Designing a minibinder for an NYN domain-containing protein

The target is an NYN domain-containing protein from Hyphomicrobiales.

Target sequence: MDCVILVDNSNIFIEGQKASAFRRGEVPTEPGGKRPADPSWRIDFAKLLSVLAEGRNIHAAFLVGSRPPPKDDVWKMAKSGGFEVITHERDAQNKEKAVDTELVAQGTLAVATGPEKGVLVIASGDRDFIPLVNIAHKRGWTVEMAAFNSSFTAGGEMATAVDRTRPLDGSLDLIGHNAFKWP

Starting binder sequence: DDDASSSPTLIVNRYPPDDDDDDGRVIVELRLRRRDGSSATRRVLMSKSISMSAFLEAVFPVILSLA

Backbone model:
Amino acid sequence: MDCVILVDNSNIFIEGQKASAFRRGEVPTEPGGKRPADPSWRIDFAKLLSVLAEGRNIHAAFLVGSRPPPKDDVWKMAKSGGFEVITHERDAQNKEKAVDTELVAQGTLAVATGPEKGVLVIASGDRDFIPLVNIAHKRGWTVEMAAFNSSFTAGGEMATAVDRTRPLDGSLDLIGHNAFKWP
Amino acid sequence: DDDASSSPTLIVNRYPPDDDDDDGRVIVELRLRRRDGSSATRRVLMSKSISMSAFLEAVFPVILSLA
Repeated sequence: MDCVILVDNSNIFIEGQKASAFRRGEVPTEPGGKRPADPSWRIDFAKLLSVLAEGRNIHAAFLVGSRPPPKDDVWKMAKSGGFEVITHERDAQNKEKAVDTELVAQGTLAVATGPEKGVLVIASGDRDFIPLVNIAHKRGWTVEMAAFNSSFTAGGEMATAVDRTRPLDGSLDLIGHNAFKWP
Repeated sequence: DDDASSSPTLIVNRYPPDDDDDDGRVIVELRLRRRDGSSATRRVLMSKSISMSAFLEAVFPVILSLA
């Protein structure tokens, strides 16, 4: 079975760092407060791609990120891991809408012009992807949502729309690693 | 049709219409970049507040025409 993979880099990175902190017992200082993040946790892009693909033939794999420019290492690592990387060079005031519309448009192209059927894997829990899910279904594709539990609402619209939800929390040490001692 | 090493990339950009006194609209540019470096571009005028569903309805036929 062929698959198309779409990754929201910031979603996976930020929520992975929160999952890493939670695993070591770090909690918000106040009820309902901001979850702590573990800055040492980093994505292993090749292993992320492998986990998302689940041994299927990868027709295309896209990772979308925003620039502001850190050092360019992260995009180089993502490319080396097997992703086609798309970034915006525009200012940050449009970046969240730009990432979502980029992923949706890219996924639409890939599903509409790709194999007659396949599996679309969306590494994000945002309900803005539901229209893409509908297009994939009309093309005979199945859709999986892969995300950390903190990224989506169980029983929510996106989780209900896809054919399969895949929590990444159990894969934390497979799809990433702690690059340095923290704290 | 079996070049497994690459896929065309579709880059979506947004910028204001030529007139700075916008009327709540934005130009959405769809640029297809092929592996050989060639590209094709289409532009669609739409509401800044367009829903994702309406966005896809507007751009779906344009995406197909680019492909």

All structures and binding outcomes here are computed, and none has been tested by experiment.

1. What happens when the binder changes D to N at position 1 and L to A at position 56? The variant is predicted to bind better and becomes the baseline, the design that following edits build on. Loop position 1 has no lasting target contact either way. In the binder's helix, L56 lies against target V104, T108, P131 and I135, whereas A56 only grazes V104, P131 and I135. Binder L32 gains target L109 and binder F55 gains V104, while binder M52 loses P131. The smaller side chain may let the helix settle differently, though neither edit is tested alone.

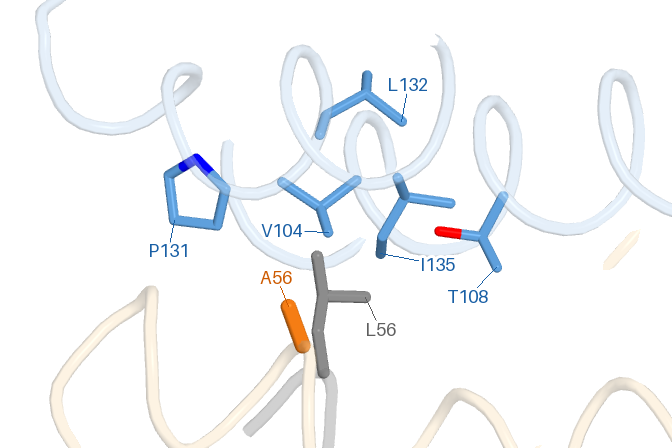
L to A at binder position 56 near target V104, T108, P131 and I135, with the old side chain gray, the new one orange and target residues blue. The close-ups each come from a single predicted structure, whose polar contacts are dashed; only those that persist from model to model count as bonds in the text.

2. How does the binder respond to S to R at position 7 and L to E at position 10? The calculation strongly disfavors the pair and finds no reliable bound arrangement. In the baseline, loop residue S7 hydrogen-bonds to the backbone of target H59. Strand residue L10 rests on target A105 and L109, with a backbone hydrogen bond to Q106. Burying a charge against that nonpolar patch is a plausible cause.

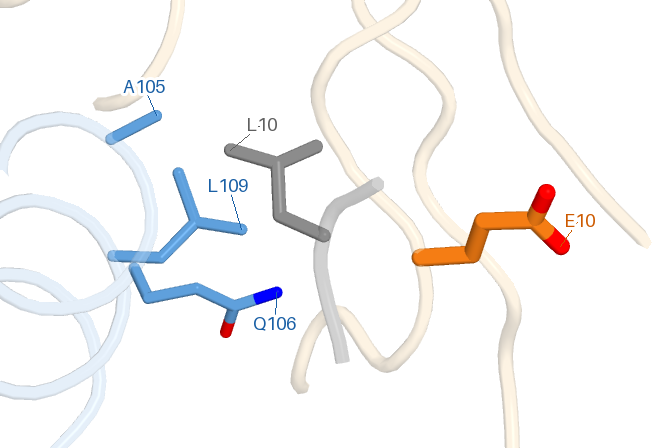
L to E at binder position 10, with target A105, Q106 and L109.

3. What follows from P to S at position 8 and M to D at position 52? Predicted binding is far worse, with no dependable placement of the binder. Its P8 had made a backbone hydrogen bond to target Q106, and its helix residue M52 had contacted D100, T101, V104 and D128. Aspartate would put a negative charge beside two target aspartates, although losing proline's rigidity could also matter.

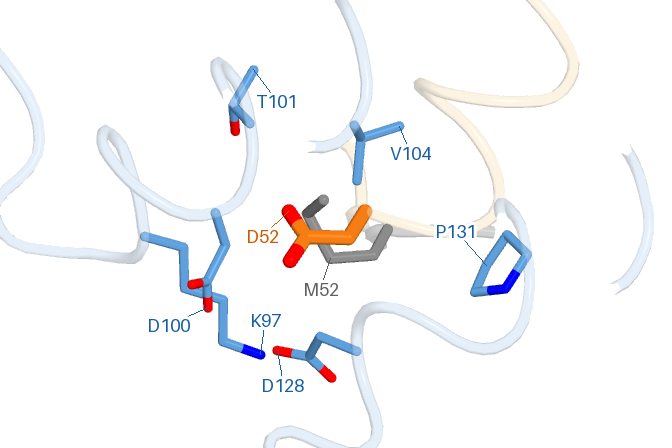
M to D at binder position 52, with target D100, T101, V104 and D128.

4. What about D to L at position 2 and S to R at position 7? The calculation favors this variant, which becomes the baseline. D2 had no stable contact, but L2 lies against target I58, A60 and A61. R7 keeps the hydrogen bond to the H59 backbone, leans on H59 and A60, and forms a salt bridge with target E84. Binder P8 gains L109 and T113. These additions apparently outweigh the loss of backbone hydrogen bonds from binder P8 to Q106 and binder V12 to E102, and of binder I11's contact with I86. Arginine's acceptance here points to E10 as the problem in variant 2.

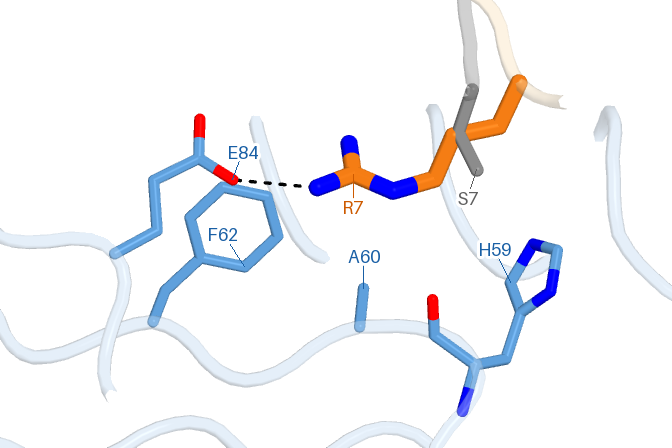
S to R at binder position 7, with target H59, A60, F62 and E84 and the old binder laid onto the new pose.

5. How do R to K at position 7 and L to F at position 10 fare? The variant is predicted to bind far worse and cannot be positioned with confidence. Lysine keeps the charge but may not reproduce arginine's contacts with target H59 and E84. Phenylalanine is nonpolar but may be too bulky for leucine's place against target A105 and L109.

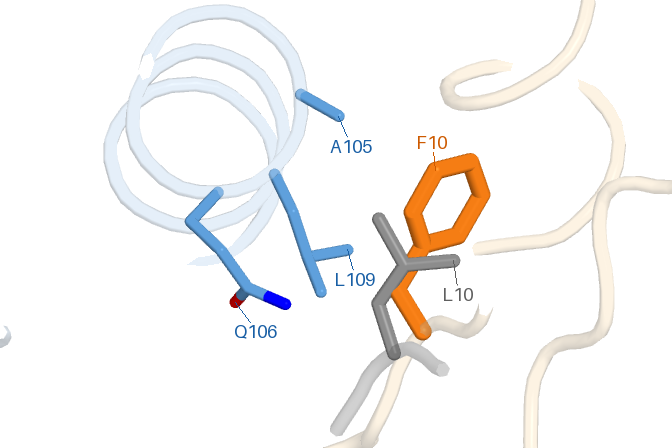
L to F at binder position 10, with target A105, Q106 and L109.

6. What is the effect of R to Q at position 7 and F to N at position 60? They are heavily disfavored, leaving the bound structure uncertain. Neutral glutamine cannot form a salt bridge with target E84. In the binder's helix, F60 covers target T108, I135 and R139, and a small polar asparagine probably cannot replace that broad ring. Either loss could contribute.

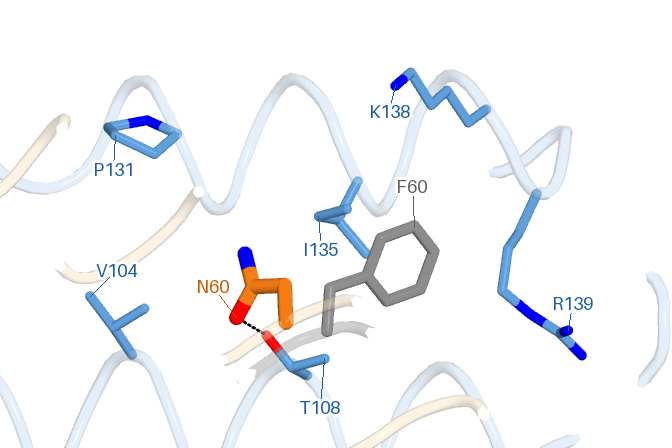
F to N at binder position 60, with target T108, I135 and R139.

7. Where do L to M at position 2 and K to L at position 48 lead? Predicted binding is worse. M2 loses leucine's hold on target I58, A60 and A61. In a binder loop, K48 only brushed target Q93, while L48 rests against polar N94, an unpromising partner for leucine. Binder R14 gains a hydrogen bond to T101, but binder F60 loses R139. The new contacts seem not to repay these changes.

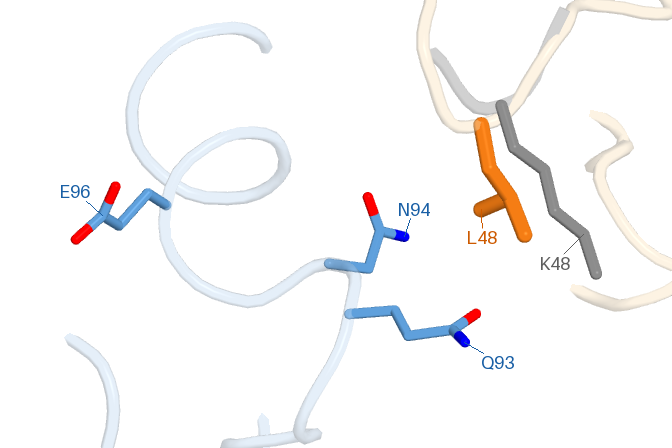
K to L at binder position 48, with target Q93, N94 and E96.

8. What comes of R to Y at position 14 and S to A at position 53? The calculation disfavors the variant. On the binder's first strand, R14 only skims target N94 and T101, whereas Y14 sits against N94 and hydrogen-bonds to T101. Helix position 53 just reaches target P131 with either side chain. The contacts do not explain the decline, but removing a positive charge near target E96 and E102 may carry a cost.

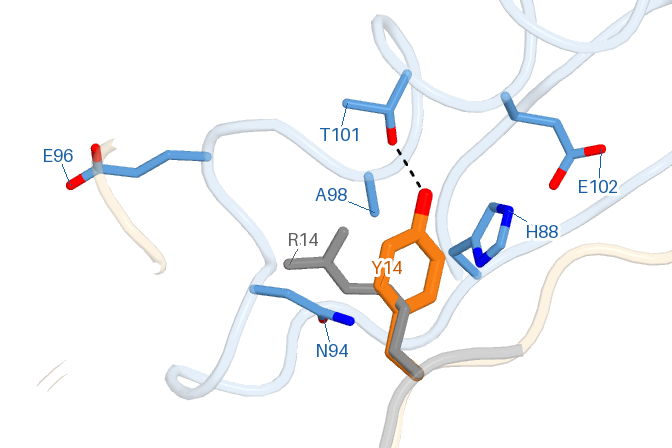
R to Y at binder position 14, with target N94, E96, T101 and E102.

9. How does the design take I to V at position 11 and D to A at position 23? It is predicted to bind far worse, and no trustworthy complex emerges. Neither strand residue I11 nor loop residue D23 holds on to the target in the baseline, so direct contacts give no explanation. The edits may disturb the binder's own fold.

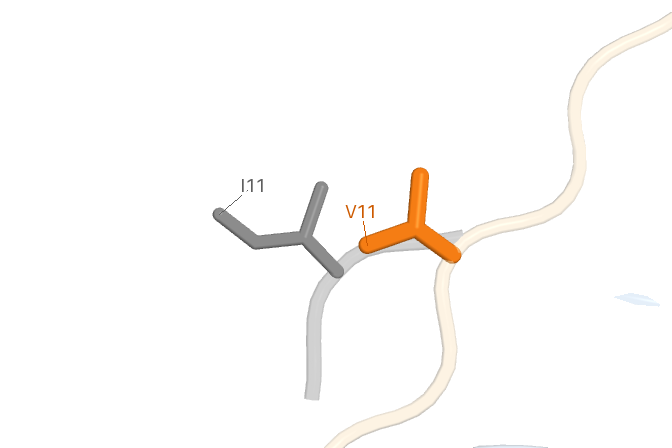
I to V at binder position 11, with the variant laid onto the earlier design's pose and no target residue near enough to draw.

10. What if R to Y at position 14 comes with R to K at position 25? The calculation strongly disfavors this combination. Y14 again replaces arginine's glancing contacts with a hydrogen bond to target T101. Position 25, on the binder's second strand, stays clear of the target with either residue. The size of the drop is unexplained, and an added hydrogen bond evidently does not guarantee a better prediction.

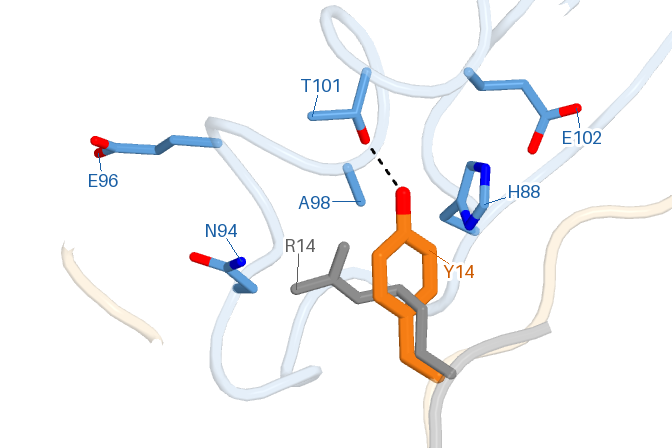
R to Y at binder position 14, with target N94, T101 and E102.

11. What results from M to K at position 52 and F to L at position 55? Binding is predicted to be far worse, with no convincing docked structure. These binder helix residues both cover target T101 and V104 in the baseline. Lysine might seem to suit target D100 and D128, but methionine's uncharged chain may fit better beside V104. Leucine also offers less surface than F55, so the cause is unresolved.

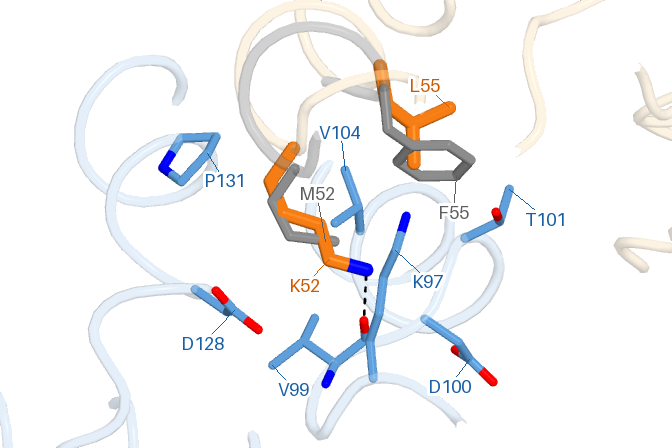
M to K at binder position 52 and F to L at position 55, with target D100, T101, V104 and D128.

12. And V to N at position 12 with M to H at position 52? This pair is strongly disfavored, and the binder finds no well-defined position. V12 had leaned on target E102, and asparagine is generally less suited to a strand. Histidine is more polar and less flexible than methionine, so it may fit poorly among target D100, T101, V104 and D128.

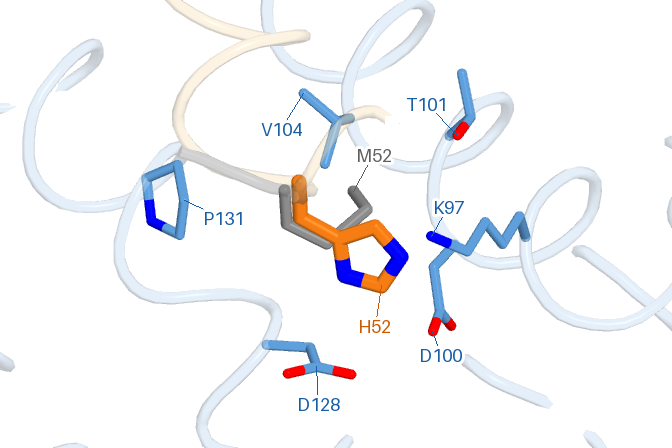
M to H at binder position 52, with target D100, T101, V104 and D128.

13. What do R to Y at position 14 and A to G at position 40 do together? The variant is predicted to bind far worse. Y14 leaves target N94 and T101 and merely grazes K97. Position 40 makes no lasting contact, but glycine may loosen the binder's third strand. Elsewhere, binder R7, P8 and F60 lose close packing with target H59, L109 and R139, respectively. Tyrosine at 14 recurs in disfavored variants, which implicates it without isolating it.

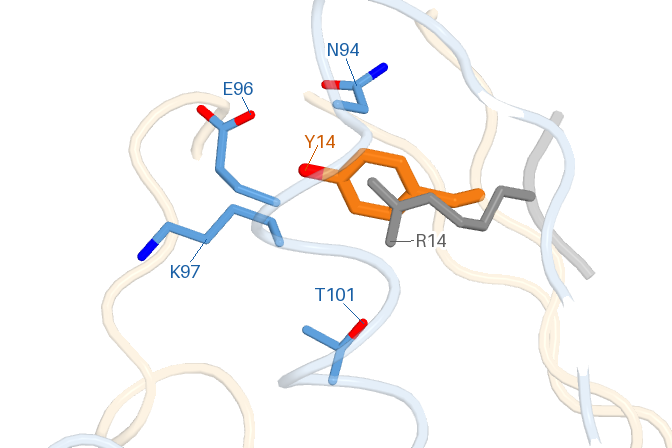
R to Y at binder position 14, with target N94, E96, K97 and T101.

14. How do S to H at position 49 and I to F at position 50 compare with the baseline? Predicted binding is about the same, so the edits are not kept. Neither original loop residue engages the target steadily. H49 brushes target K97, while F50 lies against K97 and T101 and makes a backbone hydrogen bond to K97. Binder F55 also gains A105. Extra contact here appears to bring little net benefit.

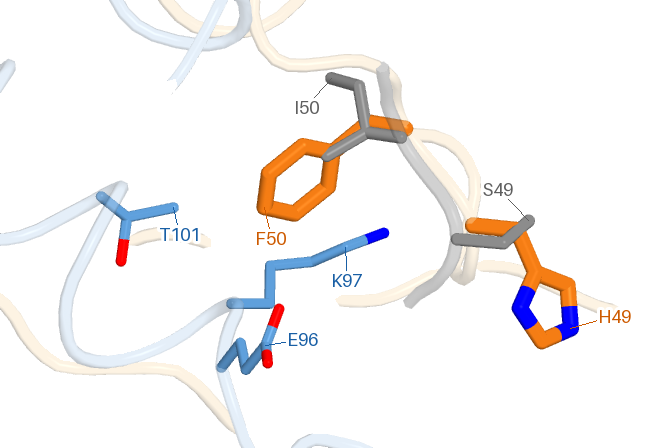
S to H at binder position 49 and I to F at position 50, with target E96, K97 and T101.

15. What happens with N to M at position 1 and L to E at position 2? The calculation sees essentially no difference, and the baseline stays. Position 1 remains free, and E2 gives up leucine's contacts with target I58, A60 and A61. Those contacts therefore seem dispensable, suggesting that R7 matters more in variant 4, and the edit at position 48 more in variant 7.

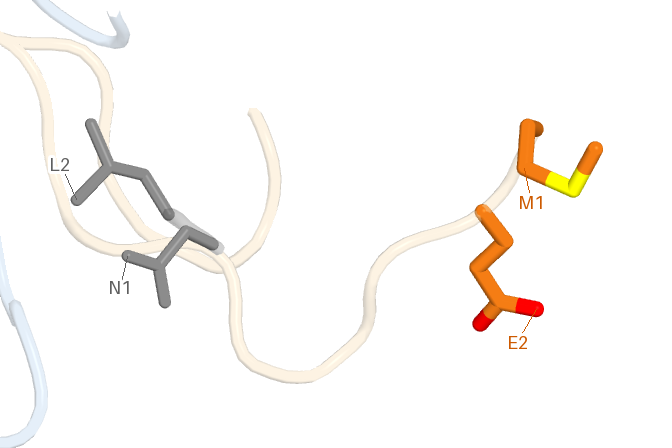
N to M at binder position 1 and L to E at position 2, with the old binder laid onto the new pose and no target residue near enough to draw.

16. What is the outcome of F to Y at position 55 and I to V at position 63? The variant is predicted to bind worse. Y55 retains the contacts with target T101 and V104 and adds a hydrogen bond to the T101 backbone. Further along the binder's helix, V63 keeps target T108 and L109 but loses isoleucine's reach to A105. Binder P8 also loses L109. The thinner nonpolar packing may cost more than the hydrogen bond returns.

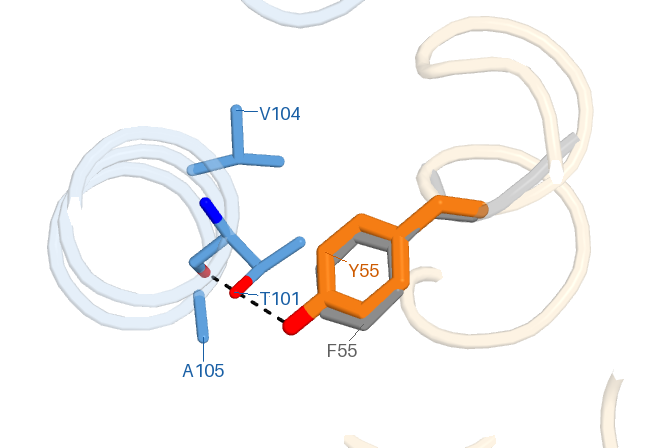
F to Y at binder position 55, with target T101, V104 and A105.

The best design overall is variant 4, which carries N1, L2, R7 and A56. It is predicted to bind better than the start, with a confidently modelled interface.

Final binder sequence: NLDASSRPTLIVNRYPPDDDDDDGRVIVELRLRRRDGSSATRRVLMSKSISMSAFAEAVFPVILSLA

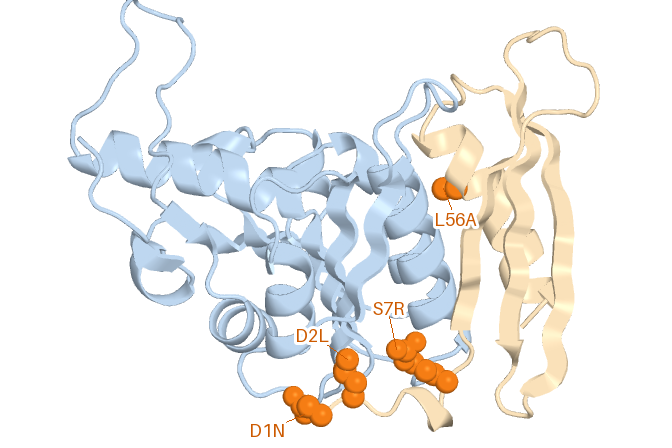
The final complex, with the target pale blue, the binder pale orange and side chains that differ from the start as orange spheres.

On this target, the predictions favor nonpolar coverage of the helical surface formed by T101, V104, A105, T108, L109 and I135. The binder supplies it with a flexible methionine at 52, phenylalanines at 55 and 60, leucine at 10 and isoleucine at 63, supported by P8, V12 and L32. A small alanine is enough at 56. Around this core, the calculation favors a binder with arginine at 7, which reaches target H59 and E84, while binder R35 hydrogen-bonds to the T113 backbone. Positions 1 and 2 appear tolerant.

The predictions argue against charged or polar replacements at binder positions 10, 52 and 60, extra bulk at 10, shortening at 63, tyrosine at 14 and replacing R7. Even edits away from the interface can be costly. Because every variant pairs its edits, these preferences for individual positions remain inferences.